How does a binder grip a surface where charged side chains, exposed backbone and greasy patches lie side by side? Polar groups give up water when they are covered and need new partners, while nonpolar groups need a close fit. That is the problem posed by this site on a DUF6916 domain-containing protein from Sphingomonadales.

Target sequence: MVIEEFQPHVGKLFRLDCEPRNVDITLVSVTPLTNHRPSMRPPFLLMFHSDPMVQLGTGIYTMRSGSFGPDMVYIEQTMPPPEALPGHYYQAVFN

The binder is a 124-residue nanobody with three variable loops, CDR1 to CDR3.

Starting design: QVQLQESGGGLVQPGGSLRLSCAASGFTFSDYSMSWVRQAPEKGLEWVSTIRASYGTTYYKDSVKGRFTVSRDNAKNTLYLQMNSLKPEDAAQYYCARLPRIGPDGAPYSDFLRGQGTQVTVSS

A model of the two together, with the target as the first chain:
């Protein structure tokens, strides 16, 4: 997966495949990271947000949003950014 | 203990076929959606296919659609991946993974679970 697959979906809902019901989270930001291996995919960071009633554990989730996916994304809960909305924040790192 | 054990990997020529199996134990297999993921050397995990717990709805990465078939046998607690028309780019360590479950009012913690994996090598 490359950063350009996610950039059009900033601010949009991603549906995560979970049992017994699917869960929606929001893609908050997509941030390029320093590329130490120019012949490899440029690295990037995703940040997601969930409403307070939804708290996801660290793990791999199948996600879809419009034309994106389904595809697997490893996420972990992270510290809220400054001026955060109520709820929980998650990061996905693509190296 | 919760365990996943992959098998069925090996060496094949381009255009060949393999069938992977994943034996599950220590949990109610039929309650979980399951996935196949793969990792080539110096690459991250790549999603390959998912089969849902109910009804067996299947999803595939575009690059494997029409060549790979995921299936499950809940009576045997086993997940399968039939791989046909194998290409050099399919060479990787293949893992099965258990997808998360959540409670009625929130998400229970869901451990990432995979076994040791099984190696698929495609060479002429």
């Amino acid at each position: 997966m490359v950063i350009e697959e996610f950039q059009p979906h900033v601010g949009k809902l991603f549906r995560l495949d979970c049992e017994p019901r699917n869960v929606d989270i929001t893609l908050v930001s997509v941030t390029p990271l320093t590329n130490h291996r120019p012949s490899m995919r440029p690295p990037f960071l995703l940040m997601f947000h969930s409403d307070p009633m939804v708290q996801l554990g660290t793990g791999i989730y199948t996600m879809r949003s419009g034309s994106f996916g389904p595809d697997m994304v490893y996420i972990e809960q992270t510290m809220p950014p400054p001026e955060a909305l109520p709820g929980h924040y998650y990061q996905a790192v693509f190296n | 203990q919760v365990q996943l054990q992959e098998s069925g990997g090996g060496l094949v020529q381009p255009g060949g076929s393999l069938r992977l199996s994943c034996a599950a134990s220590g949990f109610t297999f039929s309650d979980y959606s399951m996935s196949w993921v793969r990792q080539a050397p110096e690459k991250g995990l790549e999603w390959v296919s998912t089969i849902r717990a109910s009804y067996g709805t299947t999803y595939y990465k575009d690059s494997v659609k029409g060549r790979f078939t995921v299936s499950r046998d809940n009576a045997k607690n086993t997940l399968y991946l039939q791989m046909n028309s194998l290409k050099p780019e399919d060479a990787a360590q293949y893992y099965c993974a258990r997808l998360p479950r959540i409670g009625p009012d929130g998400a229970p913690y869901s451990d990432f679970l995979r076994g040791q994996g099984t190696q698929v090598t495609v060479s002429s």

Every structure and outcome here comes from computational prediction, and no binding has been measured. Residues are numbered sequentially along each chain, not by an antibody scheme. Each variant makes replacements in the best binder so far, the incumbent, and is compared with it.

## Position 59

Binder Tyr59, in CDR2, only grazes target Arg64. Is the Tyr59Asp variant predicted to bind less or more avidly than the starting design?

More avidly. Asp59 forms a salt bridge with target Arg64, so the gain probably comes from turning a marginal contact into a pairing of opposite charges. This variant becomes the incumbent.

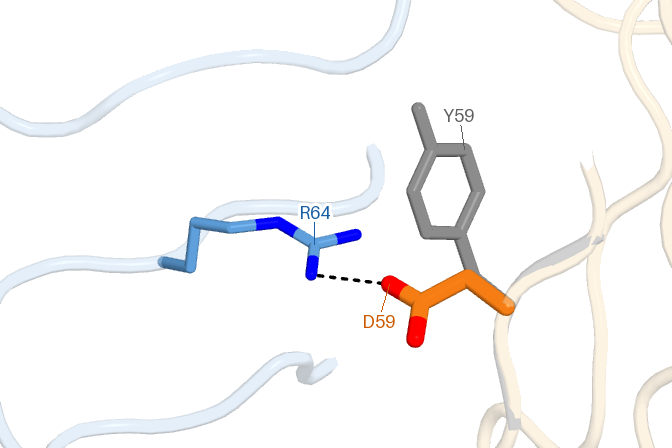
Tyr59Asp beside target Arg64, with the old binder laid onto the new pose, the old side chain gray, the new one orange and the target blue. The close-ups each come from a single predicted structure, whose polar contacts are dashed; the text follows the consensus of the predictions, so the two can differ.

## Position 108

Binder Pro108, in CDR3, rests against target Gln55. If we swap in Pro108His, does the modelled binder hold on any differently?

Not really, so Pro108 stays. His108 hydrogen-bonds to target Tyr61 and the backbone of Gln55 and Gly57, and packs against Leu56, Gly57 and Tyr61. Elsewhere, binder Lys61 gains a salt bridge with target Asp71, while binder Leu45 leaves target Met72. A richer set of contacts need not improve the prediction.

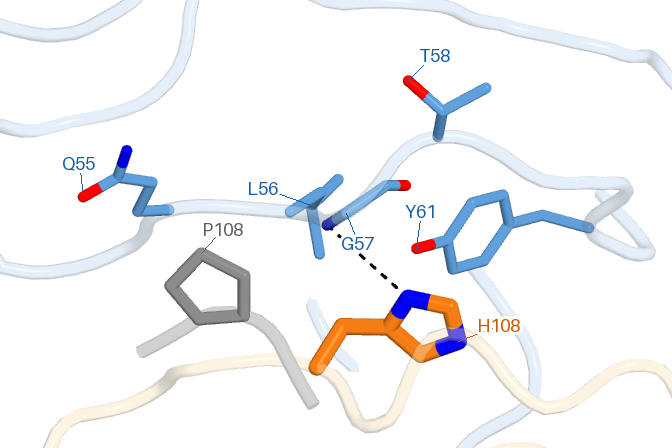
Pro108His with target Gln55, Leu56, Gly57, Thr58 and Tyr61.

## Position 100

In CDR3, binder Pro100 lies against target Tyr61 and makes a backbone-to-backbone hydrogen bond with target Glu19. Is Pro100Arg expected to bind better, worse or the same?

Worse. Arg100 keeps these contacts and adds a hydrogen bond to the backbone of target Thr58, but binder Phe112 comes away from target Ile60. Proline's ring may hold the loop in a shape that a flexible residue cannot maintain.

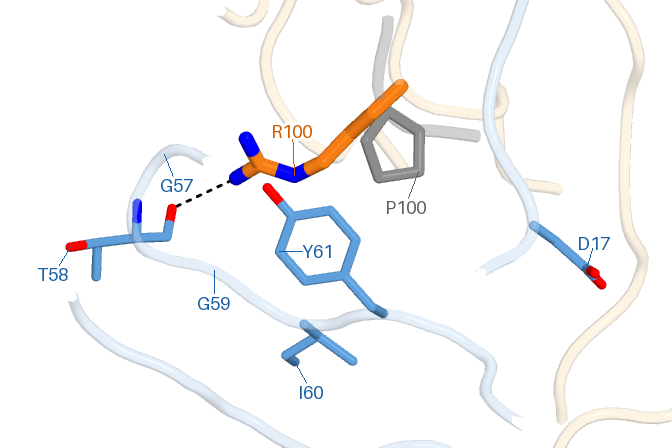
Pro100Arg with target Asp17 and Gly57 through Tyr61.

## Positions 99 and 101

In CDR3, binder Leu99 packs against target Asp17, and binder Arg101 against target Glu19. How does Leu99Ile + Arg101Glu change predicted affinity?

It lowers it. Ile99 touches target Asp17, Cys18 and Glu19, while Glu101 scarcely reaches Glu19. A negative charge beside this acidic loop is a plausible cause, although the effects of the two replacements cannot be separated.

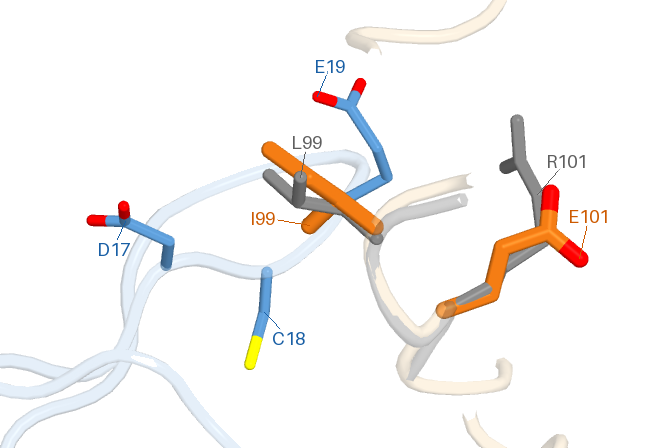
Leu99Ile + Arg101Glu with target Asp17, Cys18 and Glu19.

## Positions 100 and 112

Binder Pro100 meets target Glu19 and Tyr61, and Phe112, later in CDR3, covers target Ile60 and Met72. Does Pro100Lys + Phe112Arg compromise predicted binding?

Yes, severely. Lys100 retains proline's contacts, but Arg112 finds no steady partner. Binder Leu45 also loses target Met72, and binder Arg52 loses its salt bridge with target Glu19. A charged side chain probably suits the nonpolar patch poorly, though removing the proline may contribute too.

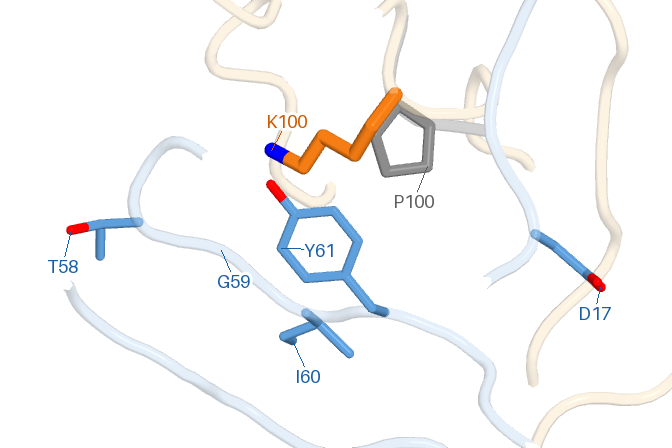
Pro100Lys with target Asp17 and Thr58 through Tyr61.

## Positions 31 and 112

Binder Asp31, in CDR1, brushes target Glu19, while binder Phe112 sits on target Ile60 and Met72. Is Asp31Tyr + Phe112Met predicted to bind less or more avidly?

Far less avidly. Tyr31 remains at the fringe of target Glu19, and Met112 keeps target Met72 but loses Ile60. A broad aromatic ring may span this patch better than a thin chain, but neither replacement is tested alone.

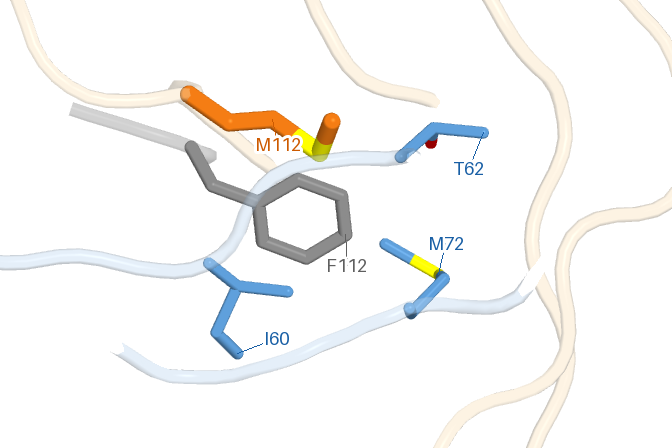
Phe112Met with target Ile60, Thr62 and Met72.

## Position 33

Binder Ser33, in CDR1, nestles against target Glu19 and hydrogen-bonds to it. With Ser33His swapped in, does the modelled hold change?

Yes, it is much weaker. The binder can no longer be placed reliably, so no new contacts can be trusted. Histidine's ring may be too bulky for a space that fits serine's hydroxyl.

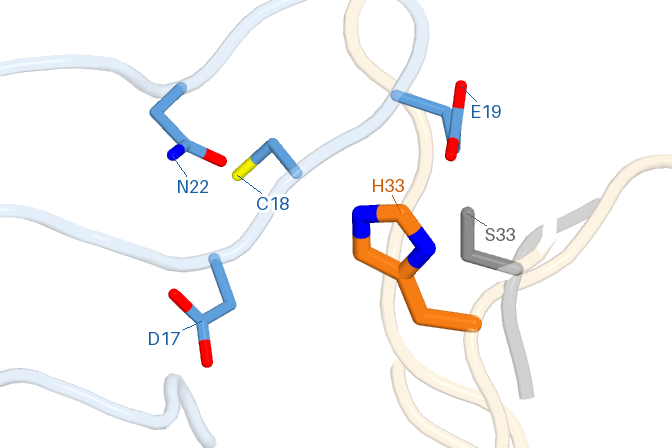
Ser33His with target Asp17, Cys18, Glu19 and Asn22.

## Position 100 again

Binder Pro100 pairs its backbone with that of target Glu19 and leans on target Tyr61. Is Pro100Met better, worse or the same for computed binding?

Far worse, with no dependable pose. Since nonpolar methionine fares badly, as do the arginine and lysine variants, proline's compact shape and restricted backbone seem to matter more than greasiness alone.

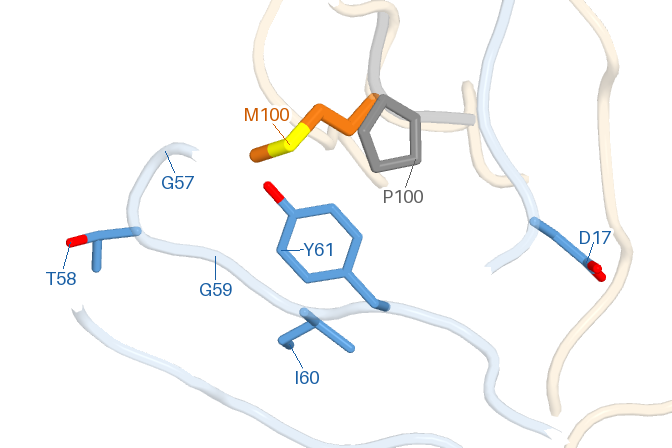
Pro100Met laid onto the earlier design's pose, with target Asp17 and Gly57 through Tyr61.

## Positions 32 and 102

Binder Tyr32, in CDR1, has no lasting target contact. Ile102, in CDR3, packs against target Cys18 and shares a backbone hydrogen bond with target Glu19. How does Tyr32Lys + Ile102Lys change predicted affinity?

It raises it greatly, and both lysines join Asp59 in the new incumbent. Lys32 just grazes target Glu19, while Lys102 keeps the backbone bond but leaves Cys18. Binder Ser33 gains a backbone hydrogen bond to target Glu19, and binder Arg52 loses its salt bridge there.

These contacts do not explain so large a gain. Added positive charge may complement target Asp17 and Glu19 at a distance, but neither lysine can be credited alone.

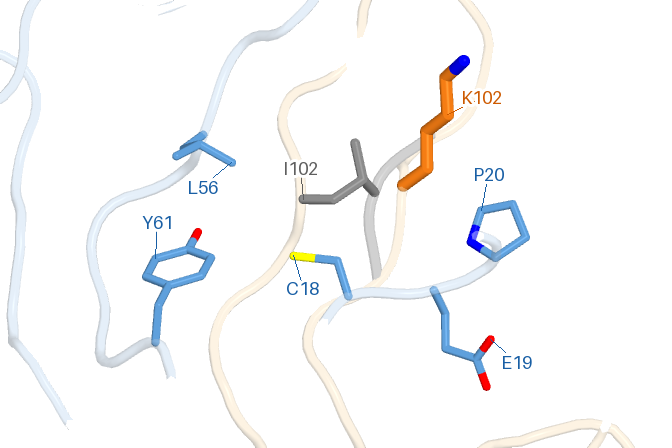
Ile102Lys with target Cys18, Glu19, Pro20, Leu56 and Tyr61.

## Positions 33 and 102

Binder Ser33 now hydrogen-bonds to target Glu19 through both side chain and backbone, and binder Lys102 bonds to that residue's backbone. Does Ser33Ile + Lys102Gln compromise modelled binding?

Yes, badly, and the arrangement of the complex becomes uncertain. Isoleucine adds bulk and removes the hydroxyl, as histidine does at this position. The loss of charge at binder position 102 may also count.

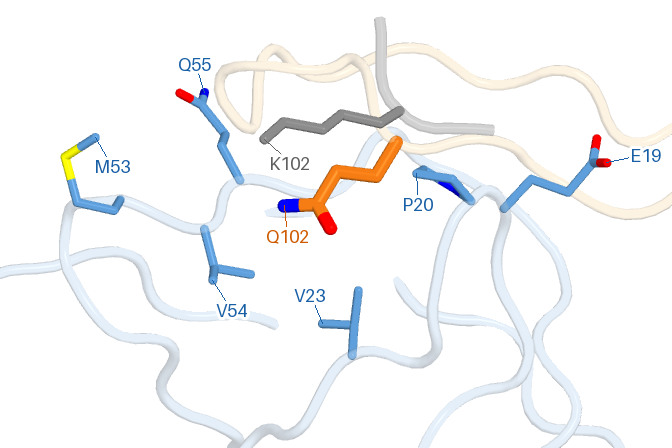
Lys102Gln with target Glu19, Pro20, Val23 and Met53 through Gln55.

## Positions 52 and 112

Binder Arg52, in CDR2, hydrogen-bonds to target Asn22 and the backbone of Cys18. Binder Phe112 spans target Ile60 and Met72. Is Arg52His + Phe112Met expected to bind less or more avidly?

Far less avidly, and no convincing pose emerges. Histidine may be too short to reach arginine's partners, and methionine may cover the nonpolar patch less well. Either or both could be responsible.

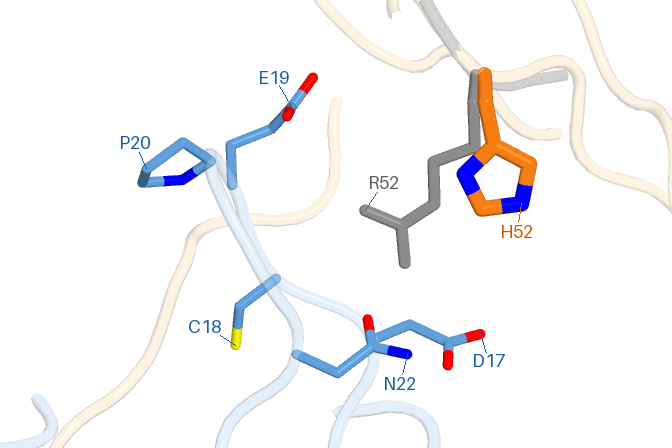
Arg52His laid onto the earlier design's pose, with target Asp17 through Pro20 and Asn22.

## Positions 101 and 108

Binder Arg101 lies along target Glu19, and binder Pro108 against target Gln55. If we swap in Arg101Lys + Pro108Tyr, is the predicted hold any different?

Not really, and the incumbent stays. Lys101 only skims target Glu19. Tyr108 packs against target Cys18, Val23 and Leu56, and its backbone hydrogen-bonds to Gln55, Gly57 and Tyr61. Binder Ala107 and Ser110 also gain contacts. Gains and losses may cancel, or both positions may simply be tolerant.

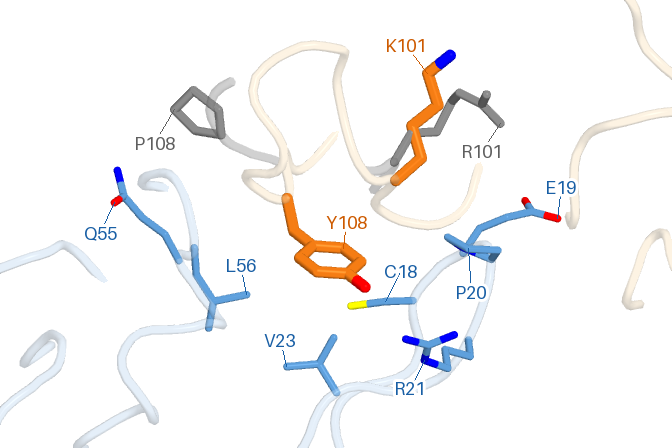
Arg101Lys + Pro108Tyr, with the old binder laid onto the new pose, beside target Cys18 through Arg21, Val23, Gln55 and Leu56.

## Position 109

Binder Tyr109, in CDR3, packs against target Cys18, Val23 and Leu56 and makes backbone-to-backbone hydrogen bonds with Gln55 and Gly57. How does Tyr109Leu change computed affinity?

It lowers it. Leu109 keeps target Cys18, Leu56 and Gln55 but loses Val23 and the bond to Gly57. The larger ring probably fills this space better and helps align the backbone.

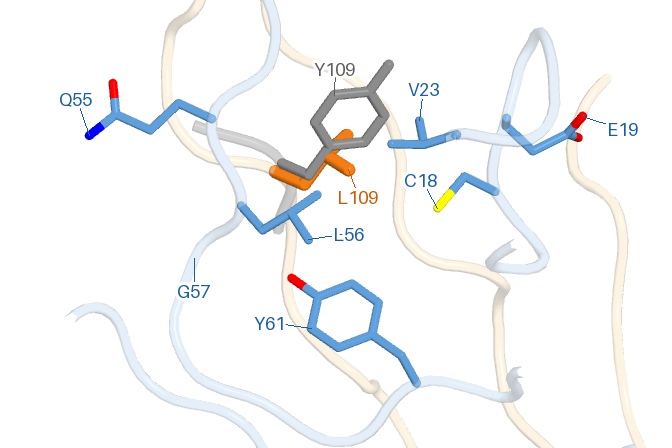
Tyr109Leu with target Cys18, Glu19, Val23, Gln55 through Gly57 and Tyr61.

## Position 52

Binder Arg52 offers hydrogen bonds to target Asn22 and the Cys18 backbone. Does Arg52Ser compromise predicted binding relative to the incumbent?

Yes, heavily, leaving no trustworthy pose. This time the change at position 52 stands alone. Arginine's long reach and charged, hydrogen-donating tip are the likely assets, and neither serine nor histidine reproduces them.

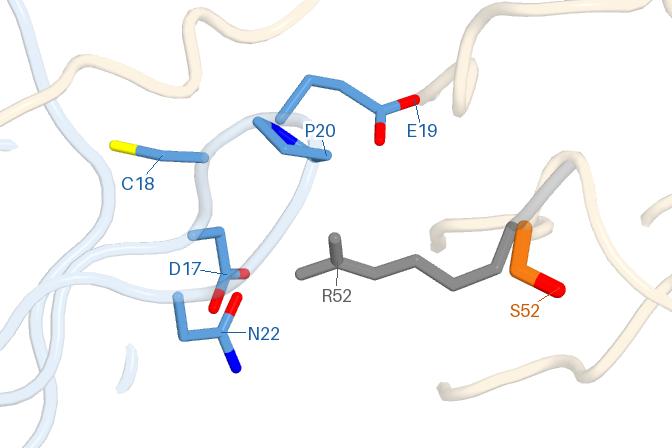
Arg52Ser laid onto the earlier design's pose, with target Asp17 through Pro20 and Asn22.

## Position 33 again

Binder Ser33 sits against target Glu19, hydrogen-bonded to it. Is Ser33Asp modelled to bind less or more avidly?

Far less avidly, and the binder's placement is unresolved. Aspartate is fairly small, but it would set one carboxylate against another. Taken with the histidine and isoleucine variants, this suggests that the position needs a small hydrogen-bond donor.

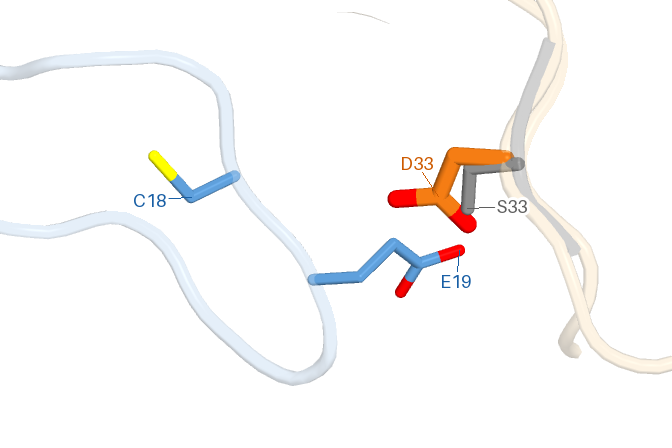
Ser33Asp laid onto the earlier design's pose, with target Cys18 and Glu19.

## Position 53

Binder Ala53, in CDR2, makes only glancing contact with target Glu19. With Ala53Leu swapped in, is the binder expected to hold on any differently?

No, about the same, so Ala53 stays. Leu53 also hardly reaches target Glu19, and binder Arg101 loses its packing there. The extra bulk apparently finds nothing to fill at this edge of the interface.

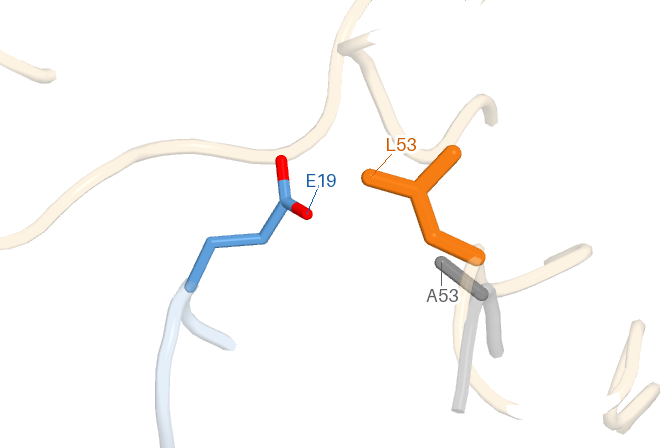
Ala53Leu with target Glu19.

## What this target wants

The best design overall carries Tyr32Lys + Tyr59Asp + Ile102Lys. It is predicted to bind far better than the start, with moderate confidence in the modelled interface.

Final design: QVQLQESGGGLVQPGGSLRLSCAASGFTFSDKSMSWVRQAPEKGLEWVSTIRASYGTTDYKDSVKGRFTVSRDNAKNTLYLQMNSLKPEDAAQYYCARLPRKGPDGAPYSDFLRGQGTQVTVSS

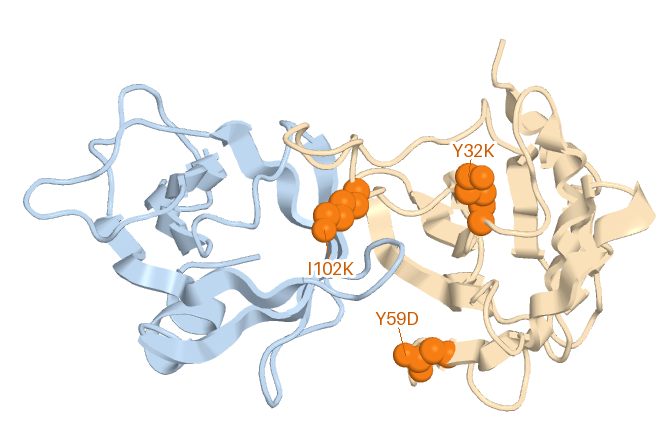
The whole final complex, with the target pale blue, the binder pale orange and the side chains that differ from the start as orange spheres.

The predictions favor a binder that surrounds the target's acidic loop, from Asp17 to Asn22, with hydrogen bonds and positive charge. On the binder, this means a small hydroxyl at 33, a long arginine at 52 and a rigid proline at 100. Lysines at 32 and 102 are favored as a pair. Charge preference appears local, since binder position 59 benefits from an acid facing target Arg64.

For the nonpolar patches, the predictions favor aromatic rings: binder Tyr109 against target Cys18, Val23 and Leu56, and probably binder Phe112 against target Ile60 and Met72, though Phe112 is never replaced alone. The binder's framework residues Val37, Leu45 and Trp47 also gather around target Met72, but remain untested.

Larger side chains at binder positions 53 and 108 bring no predicted benefit. The changes to avoid, by these predictions, are bulk or negative charge at 33, a shorter side chain at 52, and loss of Pro100 or the ring at 109. Less certainly, they also argue against an acid at 101 and against giving up the ring at 112.